# Reading a minibinder's interface with a Rap1a immunity protein

The binder covers a mostly helical surface of a Rap1a immunity protein domain-containing protein from Enterobacteriaceae. Methionines, leucines and isoleucines mingle there with charged and polar side chains. The binder itself has 75 residues and three helices.

Target sequence: MKEFSLFRLFFALVVIVGYSSNVSAMTVHDFISYKAMLMSANDPASPLTKDERAKIHLLEKMSNQNLSGIVDGALSLNDLSTLKGHSKIICYPAGEQLNVQKFSDHLADYYDHFEPSKRAVIASQRLGYFVTAFLIKSYPC

Starting binder: EREREREREEARELHARLKSQIKLALSALDGGNKTFSAVFAAPSSSSGSLSPAEIDRVYMGLRRIQRARERYRQQ

In silico complex, binder last:
Amino acid sequence: MKEFSLFRLFFALVVIVGYSSNVSAMTVHDFISYKAMLMSANDPASPLTKDERAKIHLLEKMSNQNLSGIVDGALSLNDLSTLKGHSKIICYPAGEQLNVQKFSDHLADYYDHFEPSKRAVIASQRLGYFVTAFLIKSYPC
Amino acid sequence: EREREREREEARELHARLKSQIKLALSALDGGNKTFSAVFAAPSSSSGSLSPAEIDRVYMGLRRIQRARERYRQQ
């Protein structure tokens, strides 16, 4: 029974990733690059115009929408796995709404605590993988 | 002492390169690139872009400054 469950889950994930790889996936490096840009742009001494600051806000909105989508996808798959007879691996509090900005900051804090050599490996990972790993760590069953 | 000055100079250089990358990323938004990943892919082709290691170094430096500012504000 466990072998069938693992095989089906693994196969479904491989198929989804395979078909999705026609589109460039956001990496942890892209997320960290964005965070660095945001911190640099928020420096009062930064020579950014009003229009450029508005575009930084657009990037922030795009990042937050992307994170919300990743979390929603991960939690949805986690919930649907119970309909297939598998146990949940993420136990997110019922009824709790995602504060995406706070989540984004906590995700960055999680990245910060790794040693440099580990951060280099993490940076090459797909953001969705890193976010899901963080959800599993943050909301264990 | 010389190592500290070299490190500060490297950080300033990397931060300056990051500021240039900000301008390129914002230009990509004007070009109609609407995905977060596409914004970074378009302007970050080979020349002048920061490597993952360089981005990590700049990012960690900026985080140290941010945390230091938070400590002063709390005093």
């Amino acid at each position: 029974m466990k072998e069938f469950s693992l095989f089906r889950l693994f196969f479904a994930l491989v198929v989804i990733v395979g078909y999705s790889s026609n589109v460039s996936a956001m990496t942890v490096h892209d997320f960290i690059s964005y965070k660095a840009m945001l911190m640099s742009a928020n420096d009062p001494a930064s020579p950014l115009t009003k229009d450029e600051r508005a575009k930084i806000h657009l990037l922030e909105k795009m990042s937050n929408q992307n994170l919300s989508g990743i979390v929603d996808g991960a939690l949805s798959l986690n919930d649907l796995s119970t309909l297939k007879g598998h146990s949940k691996i993420i136990c997110y509090p019922a009824g709790e709404q995602l504060n995406v900005q706070k989540f984004s900051d906590h995700l960055a804090d999680y990245y910060d605590h790794f040693e440099p050599s580990k951060r280099a490996v993490i940076a090459s990972q797909r953001l969705g993988y890193f976010v899901t790993a963080f959800l599993i760590k943050s909301y264990p069953c | 002492e010389r190592e500290r000055e070299r490190e500060r100079e490297e950080a300033r250089e990397l931060h300056a390169r990051l500021k240039s990358q900000i301008k390129l990323a914002l230009s990509a938004l004007d070009g109609g690139n609407k995905t977060f990943s596409a914004v970074f892919a378009a302007p970050s082709s080979s020349s002048g872009s920061l490597s993952p290691a360089e981005i990590d170094r700049v990012y960690m430096g900026l985080r140290r400054i941010q945390r230091a500012r938070e400590r002063y504000r709390q005093q």

Every structure here, and every gain, loss or tie in binding, is a computational estimate and not a measurement. Each variant is compared with the parent, the best design so far. Swaps are always in the binder.

## Helix 1 and its neighbours

Problem: Binder L29, in helix 1, rests on target L58 and L59, while loop residue K34 grazes target M62. What verdict would you give L29→E with K34→H?

Solution: Unfavourable; predicted binding drops sharply, and no reliable complex emerges. A charge placed against two leucines is the likely cost, though the swaps are not separated.

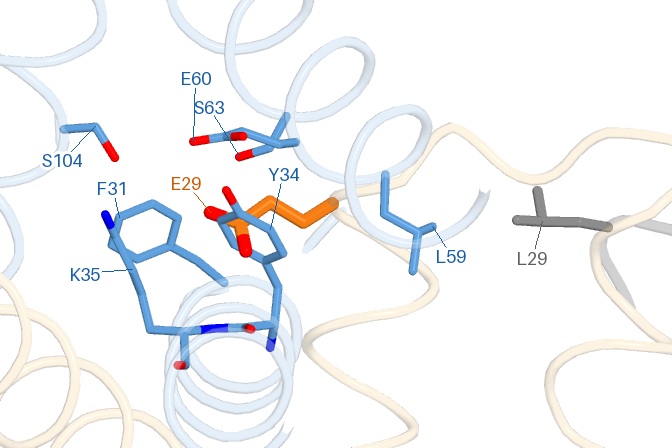
L29→E overlaid on the parent's pose near target Y34, L59 and E60, with the old side chain gray, the new one orange and target residues blue. In every panel, a dashed line is a polar contact in that particular model; only those that persist from model to model count as bonds in the text.

Problem: Binder L26, in helix 1, lies against target E52, K55 and I56. In helix 3, R63 touches target M39 and forms salt bridges with D109 and D112, while Q66 brushes M39. Classify the effect of L26→F, R63→Y and Q66→W as increased, decreased or unchanged binding.

Solution: Greatly decreased, by prediction, with no trustworthy pose. Three aromatic rings may crowd the interface, and tyrosine cannot replace arginine's charge.

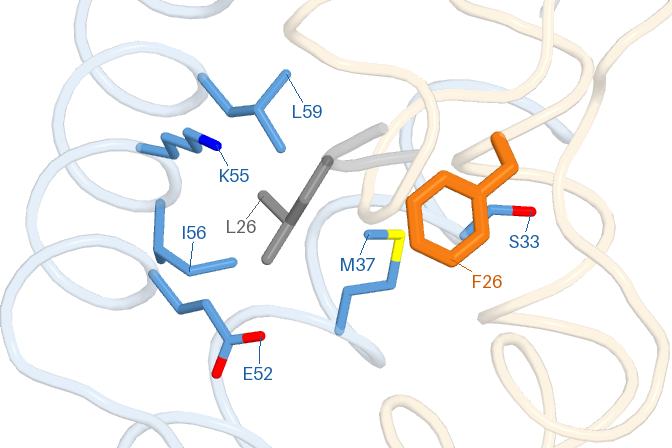
L26→F overlaid on the parent's pose near target E52, K55 and I56.

Problem: Binder L26 has those same partners, and F40, in helix 2, sits on target S33, Y34 and M37. Is L26→P with F40→I favourable or unfavourable?

Solution: Strongly unfavourable in the model, which cannot place the binder with confidence. Proline may disrupt helix 1, and isoleucine offers less surface than the ring.

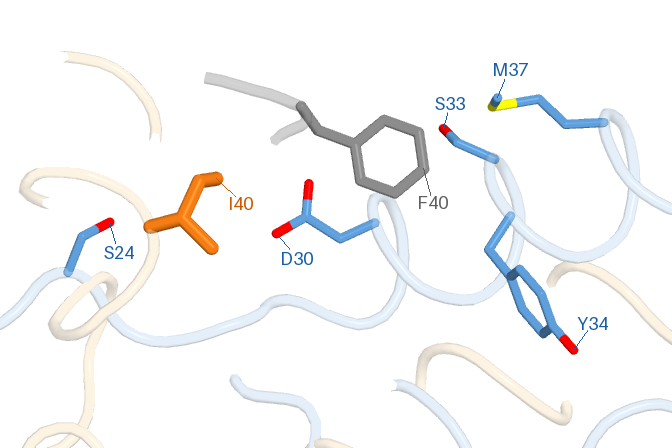
F40→I overlaid on the parent's pose near target S33, Y34 and M37.

## Helices 2 and 3

Problem: Binder F36, in helix 2, contacts target M26, Y34, M62 and S63. In helix 3, I55 meets target H29, I32 and S33, and L62 meets target A36 and M39. What is the binding verdict on F36→Y, I55→S and L62→V?

Solution: Indifferent; no real change is predicted. Tyrosine keeps the ring's partners and adds target N66, serine only skims H29 and S33, and valine retains just M39. Elsewhere, binder H15 gains a hydrogen bond to target D43 while K23 loses its salt bridge to target E52. Gains and losses may cancel.

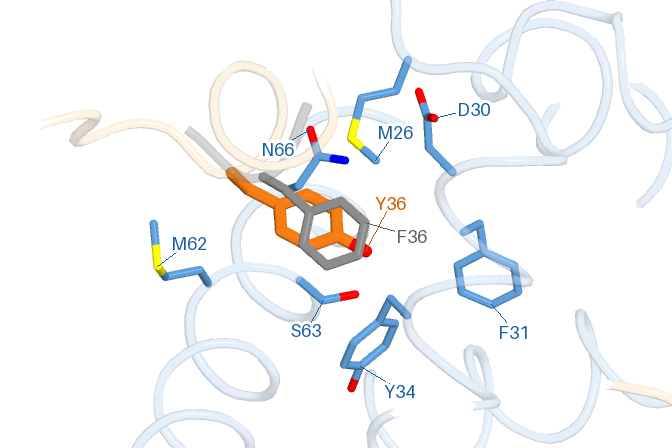
F36→Y beside target M26, Y34, M62 and N66.

Problem: Binder F36 occupies that same patch, loop residue S51 grazes target H29, and M60, in helix 3, leans on target R119. Rank F36→L, S51→N and M60→N against the parent.

Solution: The parent is predicted to bind far more strongly, and the variant finds no dependable pose. Short, polar asparagine may lose methionine's packing against R119, but any of the swaps could contribute.

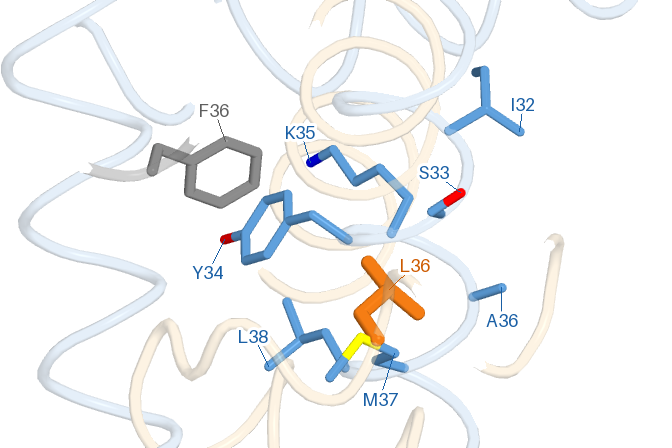
F36→L overlaid on the parent's pose near target S33, Y34 and M37.

Problem: Binder M60 touches target R119, and R63 pairs with target D109 and D112. Is binding preserved, improved or reduced following M60→K and R63→H?

Solution: Much reduced, according to the model, and the pose is uncertain. Lysine brings a positive charge toward an arginine, while shorter, mostly neutral histidine probably cannot hold both aspartates.

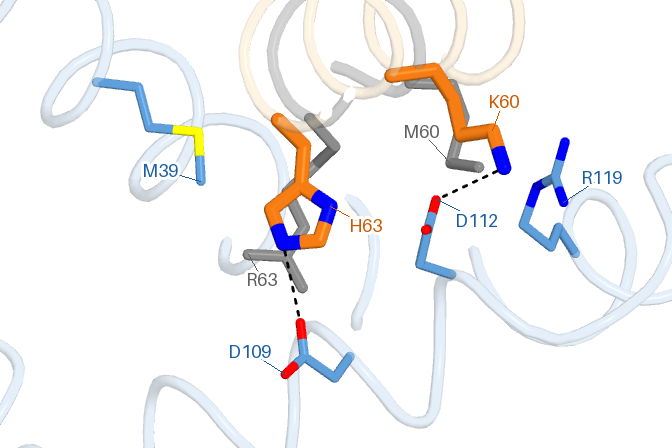
M60→K and R63→H with target M39, D109, D112 and R119.

## Along helices 1 and 3

Problem: Binder R17, in helix 1, has no lasting target contact, and I55 nestles against target H29, I32 and S33. How would you judge R17→Q with I55→V?

Solution: Favourable; predicted binding rises greatly, and this variant becomes the parent. Valine keeps all three partners, and glutamine stays off the target. Binder H15 gains packing on target S40 and S46 and a hydrogen bond to D43. Those gains also appeared in the neutral variant containing I55→S, so the contacts leave this improvement unexplained.

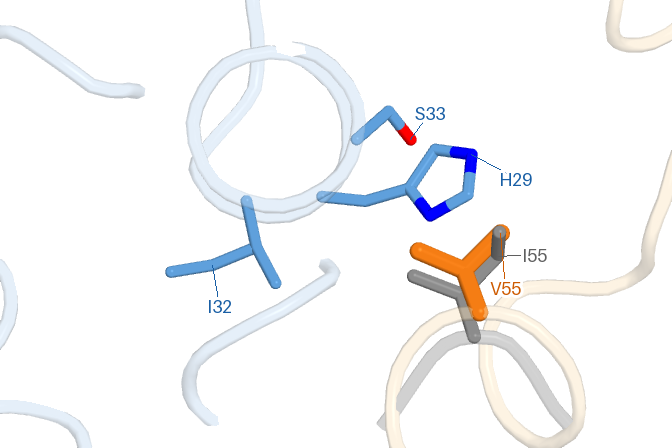
I55→V beside target H29, I32 and S33.

Problem: Binder I22, in helix 1, contacts target M37, L48 and I56. In helix 3, Y59 spans target I32, K35, A36, M39, Y111 and D112, hydrogen bonding to the last, and R69 pairs with target D43. Do I22→K, Y59→D and R69→Y increase, decrease or maintain binding?

Solution: The prediction is a large decrease, without a credible pose. Lysine puts charge in a greasy patch, and aspartate trades a broad ring for a negative charge near D112. Either could be costly.

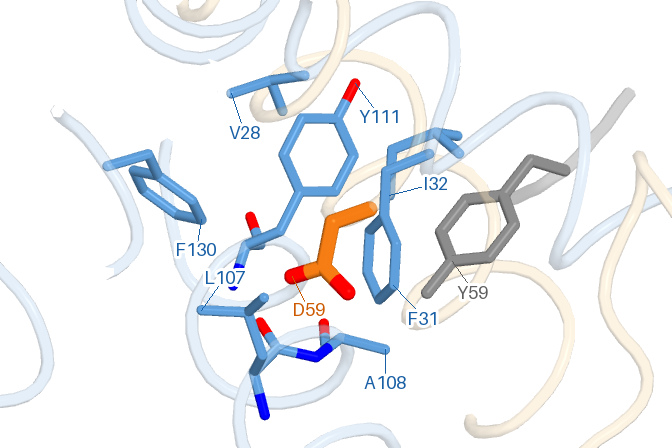
Y59→D overlaid on the parent's pose near target I32, A108 and Y111.

Problem: Binder R12, in helix 1, just reaches target A45, and P52, in helix 3, rests on target H29. State whether R12→K with P52→V is favourable or unfavourable.

Solution: Neither; it looks neutral in the model, and the parent stays. Both replacements keep the same contacts, suggesting that these positions tolerate similar side chains.

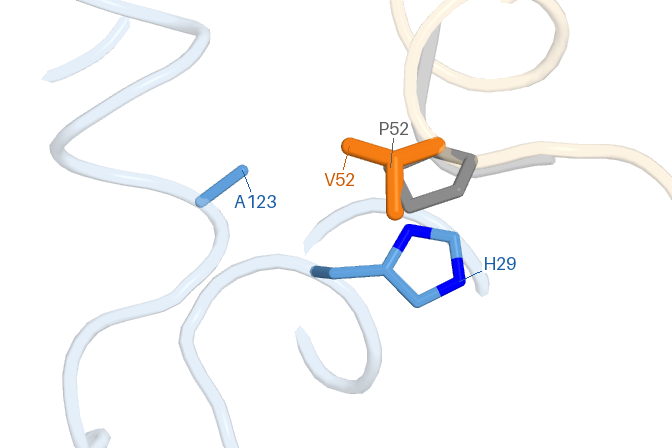
P52→V beside target H29 and A123.

Problem: Binder L18, in helix 1, touches target A36, and K34 grazes target M62. What is the verdict on L18→V with K34→N?

Solution: Indifferent; predicted binding holds level. Valine adds target M37 and S40, and asparagine still skims M62, but binder Y59 loses its hydrogen bond to target D112. Extra contacts at one spot may be offset at another.

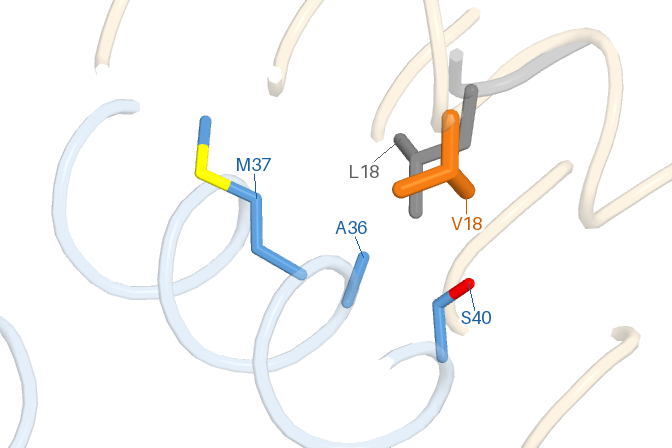
L18→V beside target A36, M37 and S40.

## The target's M62 patch and D43 edge

Problem: Binder L26 now meets target E52 and K55, F36 covers target M26, Y34, M62, S63 and N66, and R69 pairs with target D43. Which binds more strongly, the parent or the variant with L26→I, F36→A and R69→Y?

Solution: The parent, by a wide predicted margin. Isoleucine keeps both partners, but alanine reaches only M62 and tyrosine loses the salt bridge. The nearly emptied patch is a plausible cause, though not an isolated one.

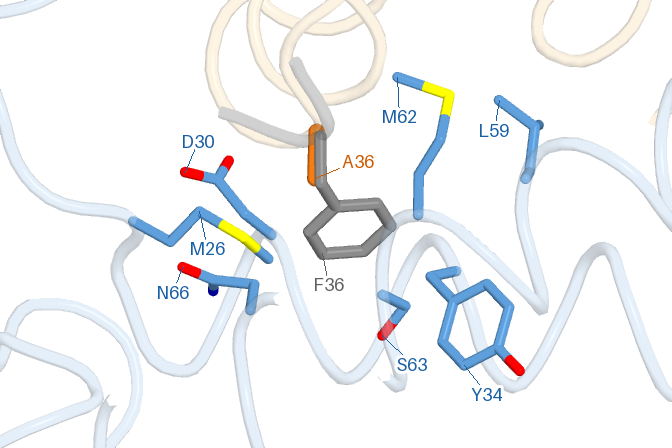
F36→A with target M26, Y34, M62, S63 and N66.

Problem: Binder F36 covers those five residues, P43, in helix 2, makes no stable target contact, and P52 touches target H29. Is binding preserved, improved or reduced by F36→V, P43→S and P52→V?

Solution: Improved, by prediction, and this variant becomes the parent. V36 keeps every partner except Y34, serine stays off the target, and V52 retains H29. Binder F40 gains target L59, while L29 trades L59 for target K55. Valine may fill the patch adequately, and removing proline may steady helix 2, but no single swap earns the credit.

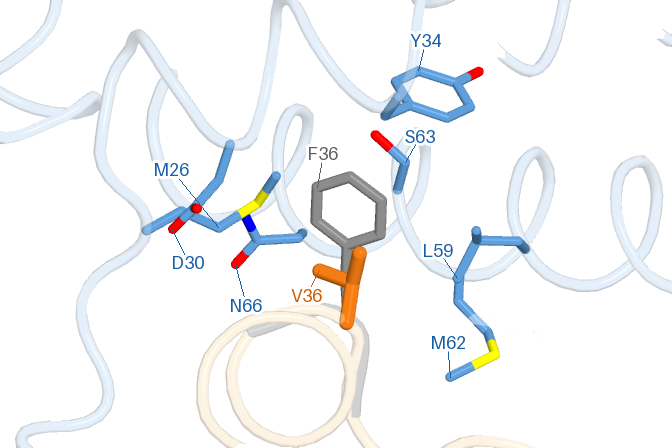
F36→V with target M26, M62, S63 and N66.

Problem: Binder Q66 brushes target M39, and R69 forms its salt bridge with target D43. What verdict would you give Q66→M with R69→E?

Solution: Neutral; computed binding is flat, so the parent stands. Methionine settles against M39, and glutamate loses D43. Either the bridge matters little or the new packing compensates.

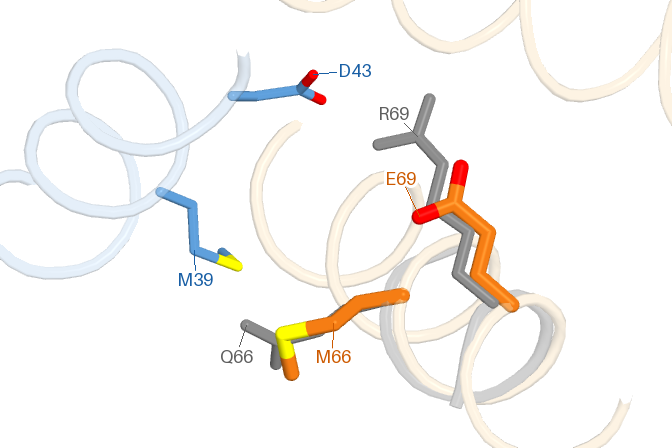
Q66→M and R69→E with target M39 and D43.

## Around target I32

Problem: Binder L26 meets target E52 and K55. Y59 keeps its six packing partners and hydrogen bonds to target D112 and the A108 backbone. Classify the effect of L26→V with Y59→V.

Solution: Predicted binding decreases. V26 retains both partners, but V59 touches only target A36 and forms neither hydrogen bond. Binder M60 also loses target R119. Valine seems too small to stand in for the tyrosine.

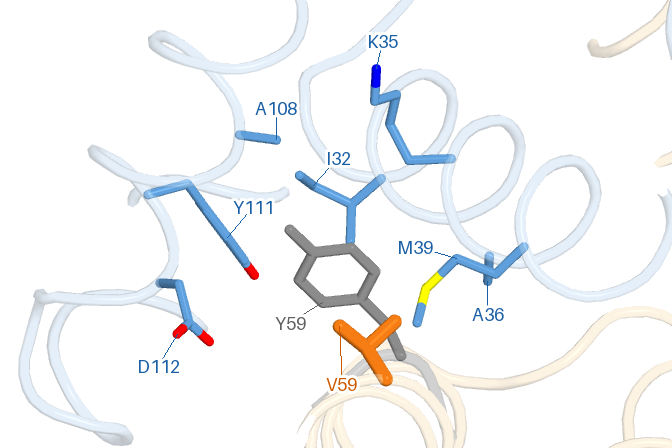
Y59→V with target I32, A36, M39, Y111 and D112.

Problem: Binder V52 rests on target H29, and V55 on H29, I32 and S33. Is restoring the starting residues, V52→P and V55→I, favourable or unfavourable?

Solution: Neither; the model rates it level with the parent, which is kept. Both positions hold their partners. This cautions against crediting either valine with the earlier gains.

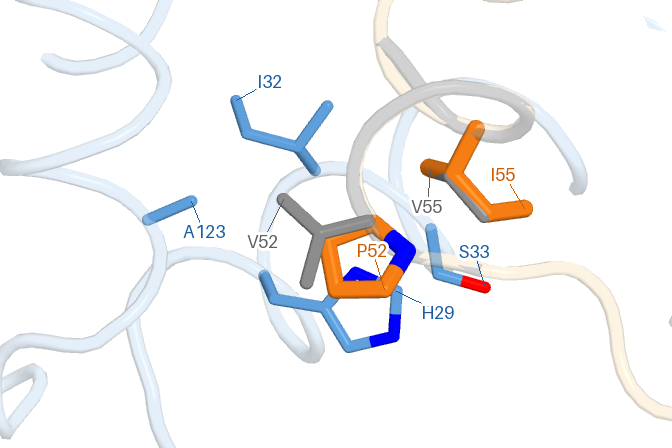
V52→P and V55→I with target H29, I32 and S33.

Problem: Binder F40 now contacts target M26, D30, Y34, M37 and L59, and Y59 keeps its broad packing and both hydrogen bonds. What is the binding verdict on F40→V with Y59→R?

Solution: Unfavourable; weaker binding is predicted. V40 touches only D30. R59 packs against target I32, A36 and M39 and pairs with D112, but binder R67 loses its own bridge to D112. The new ion pair apparently cannot repay the loss of two rings.

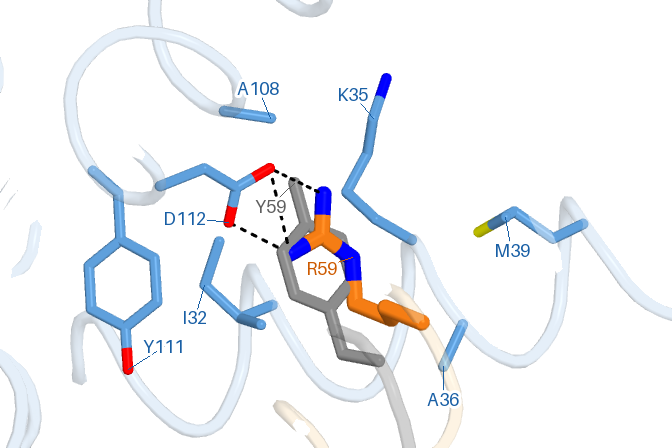
Y59→R with target I32, A36, M39 and D112.

## The whole interface

The best design carries R17→Q, F36→V, P43→S, P52→V and I55→V. It has a confidently modelled interface and is predicted to bind far better than the start.

Final binder: EREREREREEARELHAQLKSQIKLALSALDGGNKTVSAVFAASSSSSGSLSVAEVDRVYMGLRRIQRARERYRQQ

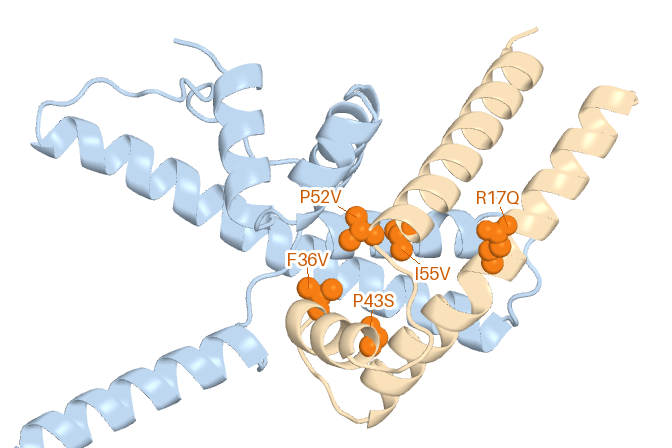
The final complex, with the target pale blue, the binder pale orange and side chains that differ from the start as orange spheres.

The predictions favour aromatic residues at two binder positions: F40 over target Y34 and M37, and Y59 reaching from target I32 to D112. They also favour hydrophobic I22, L26 and L29 along helix 1, and M60 against target R119. Complementary charges accompany this packing, with binder D30 at target K55, D56 at R119, and R63 and R67 at the D109 and D112 patch.

Binder position 36 accepts valine or an aromatic ring, although variants with leucine or alanine there fare badly. Positions 52 and 55 suit modest nonpolar side chains, and positions 12, 18, 66 and 69 show some latitude.

Because the swaps come in groups, the warnings are inferences. The predictions argue against charges at binder 22, 29 or 60, proline at 26, shrinking F40, and replacing Y59 or R63.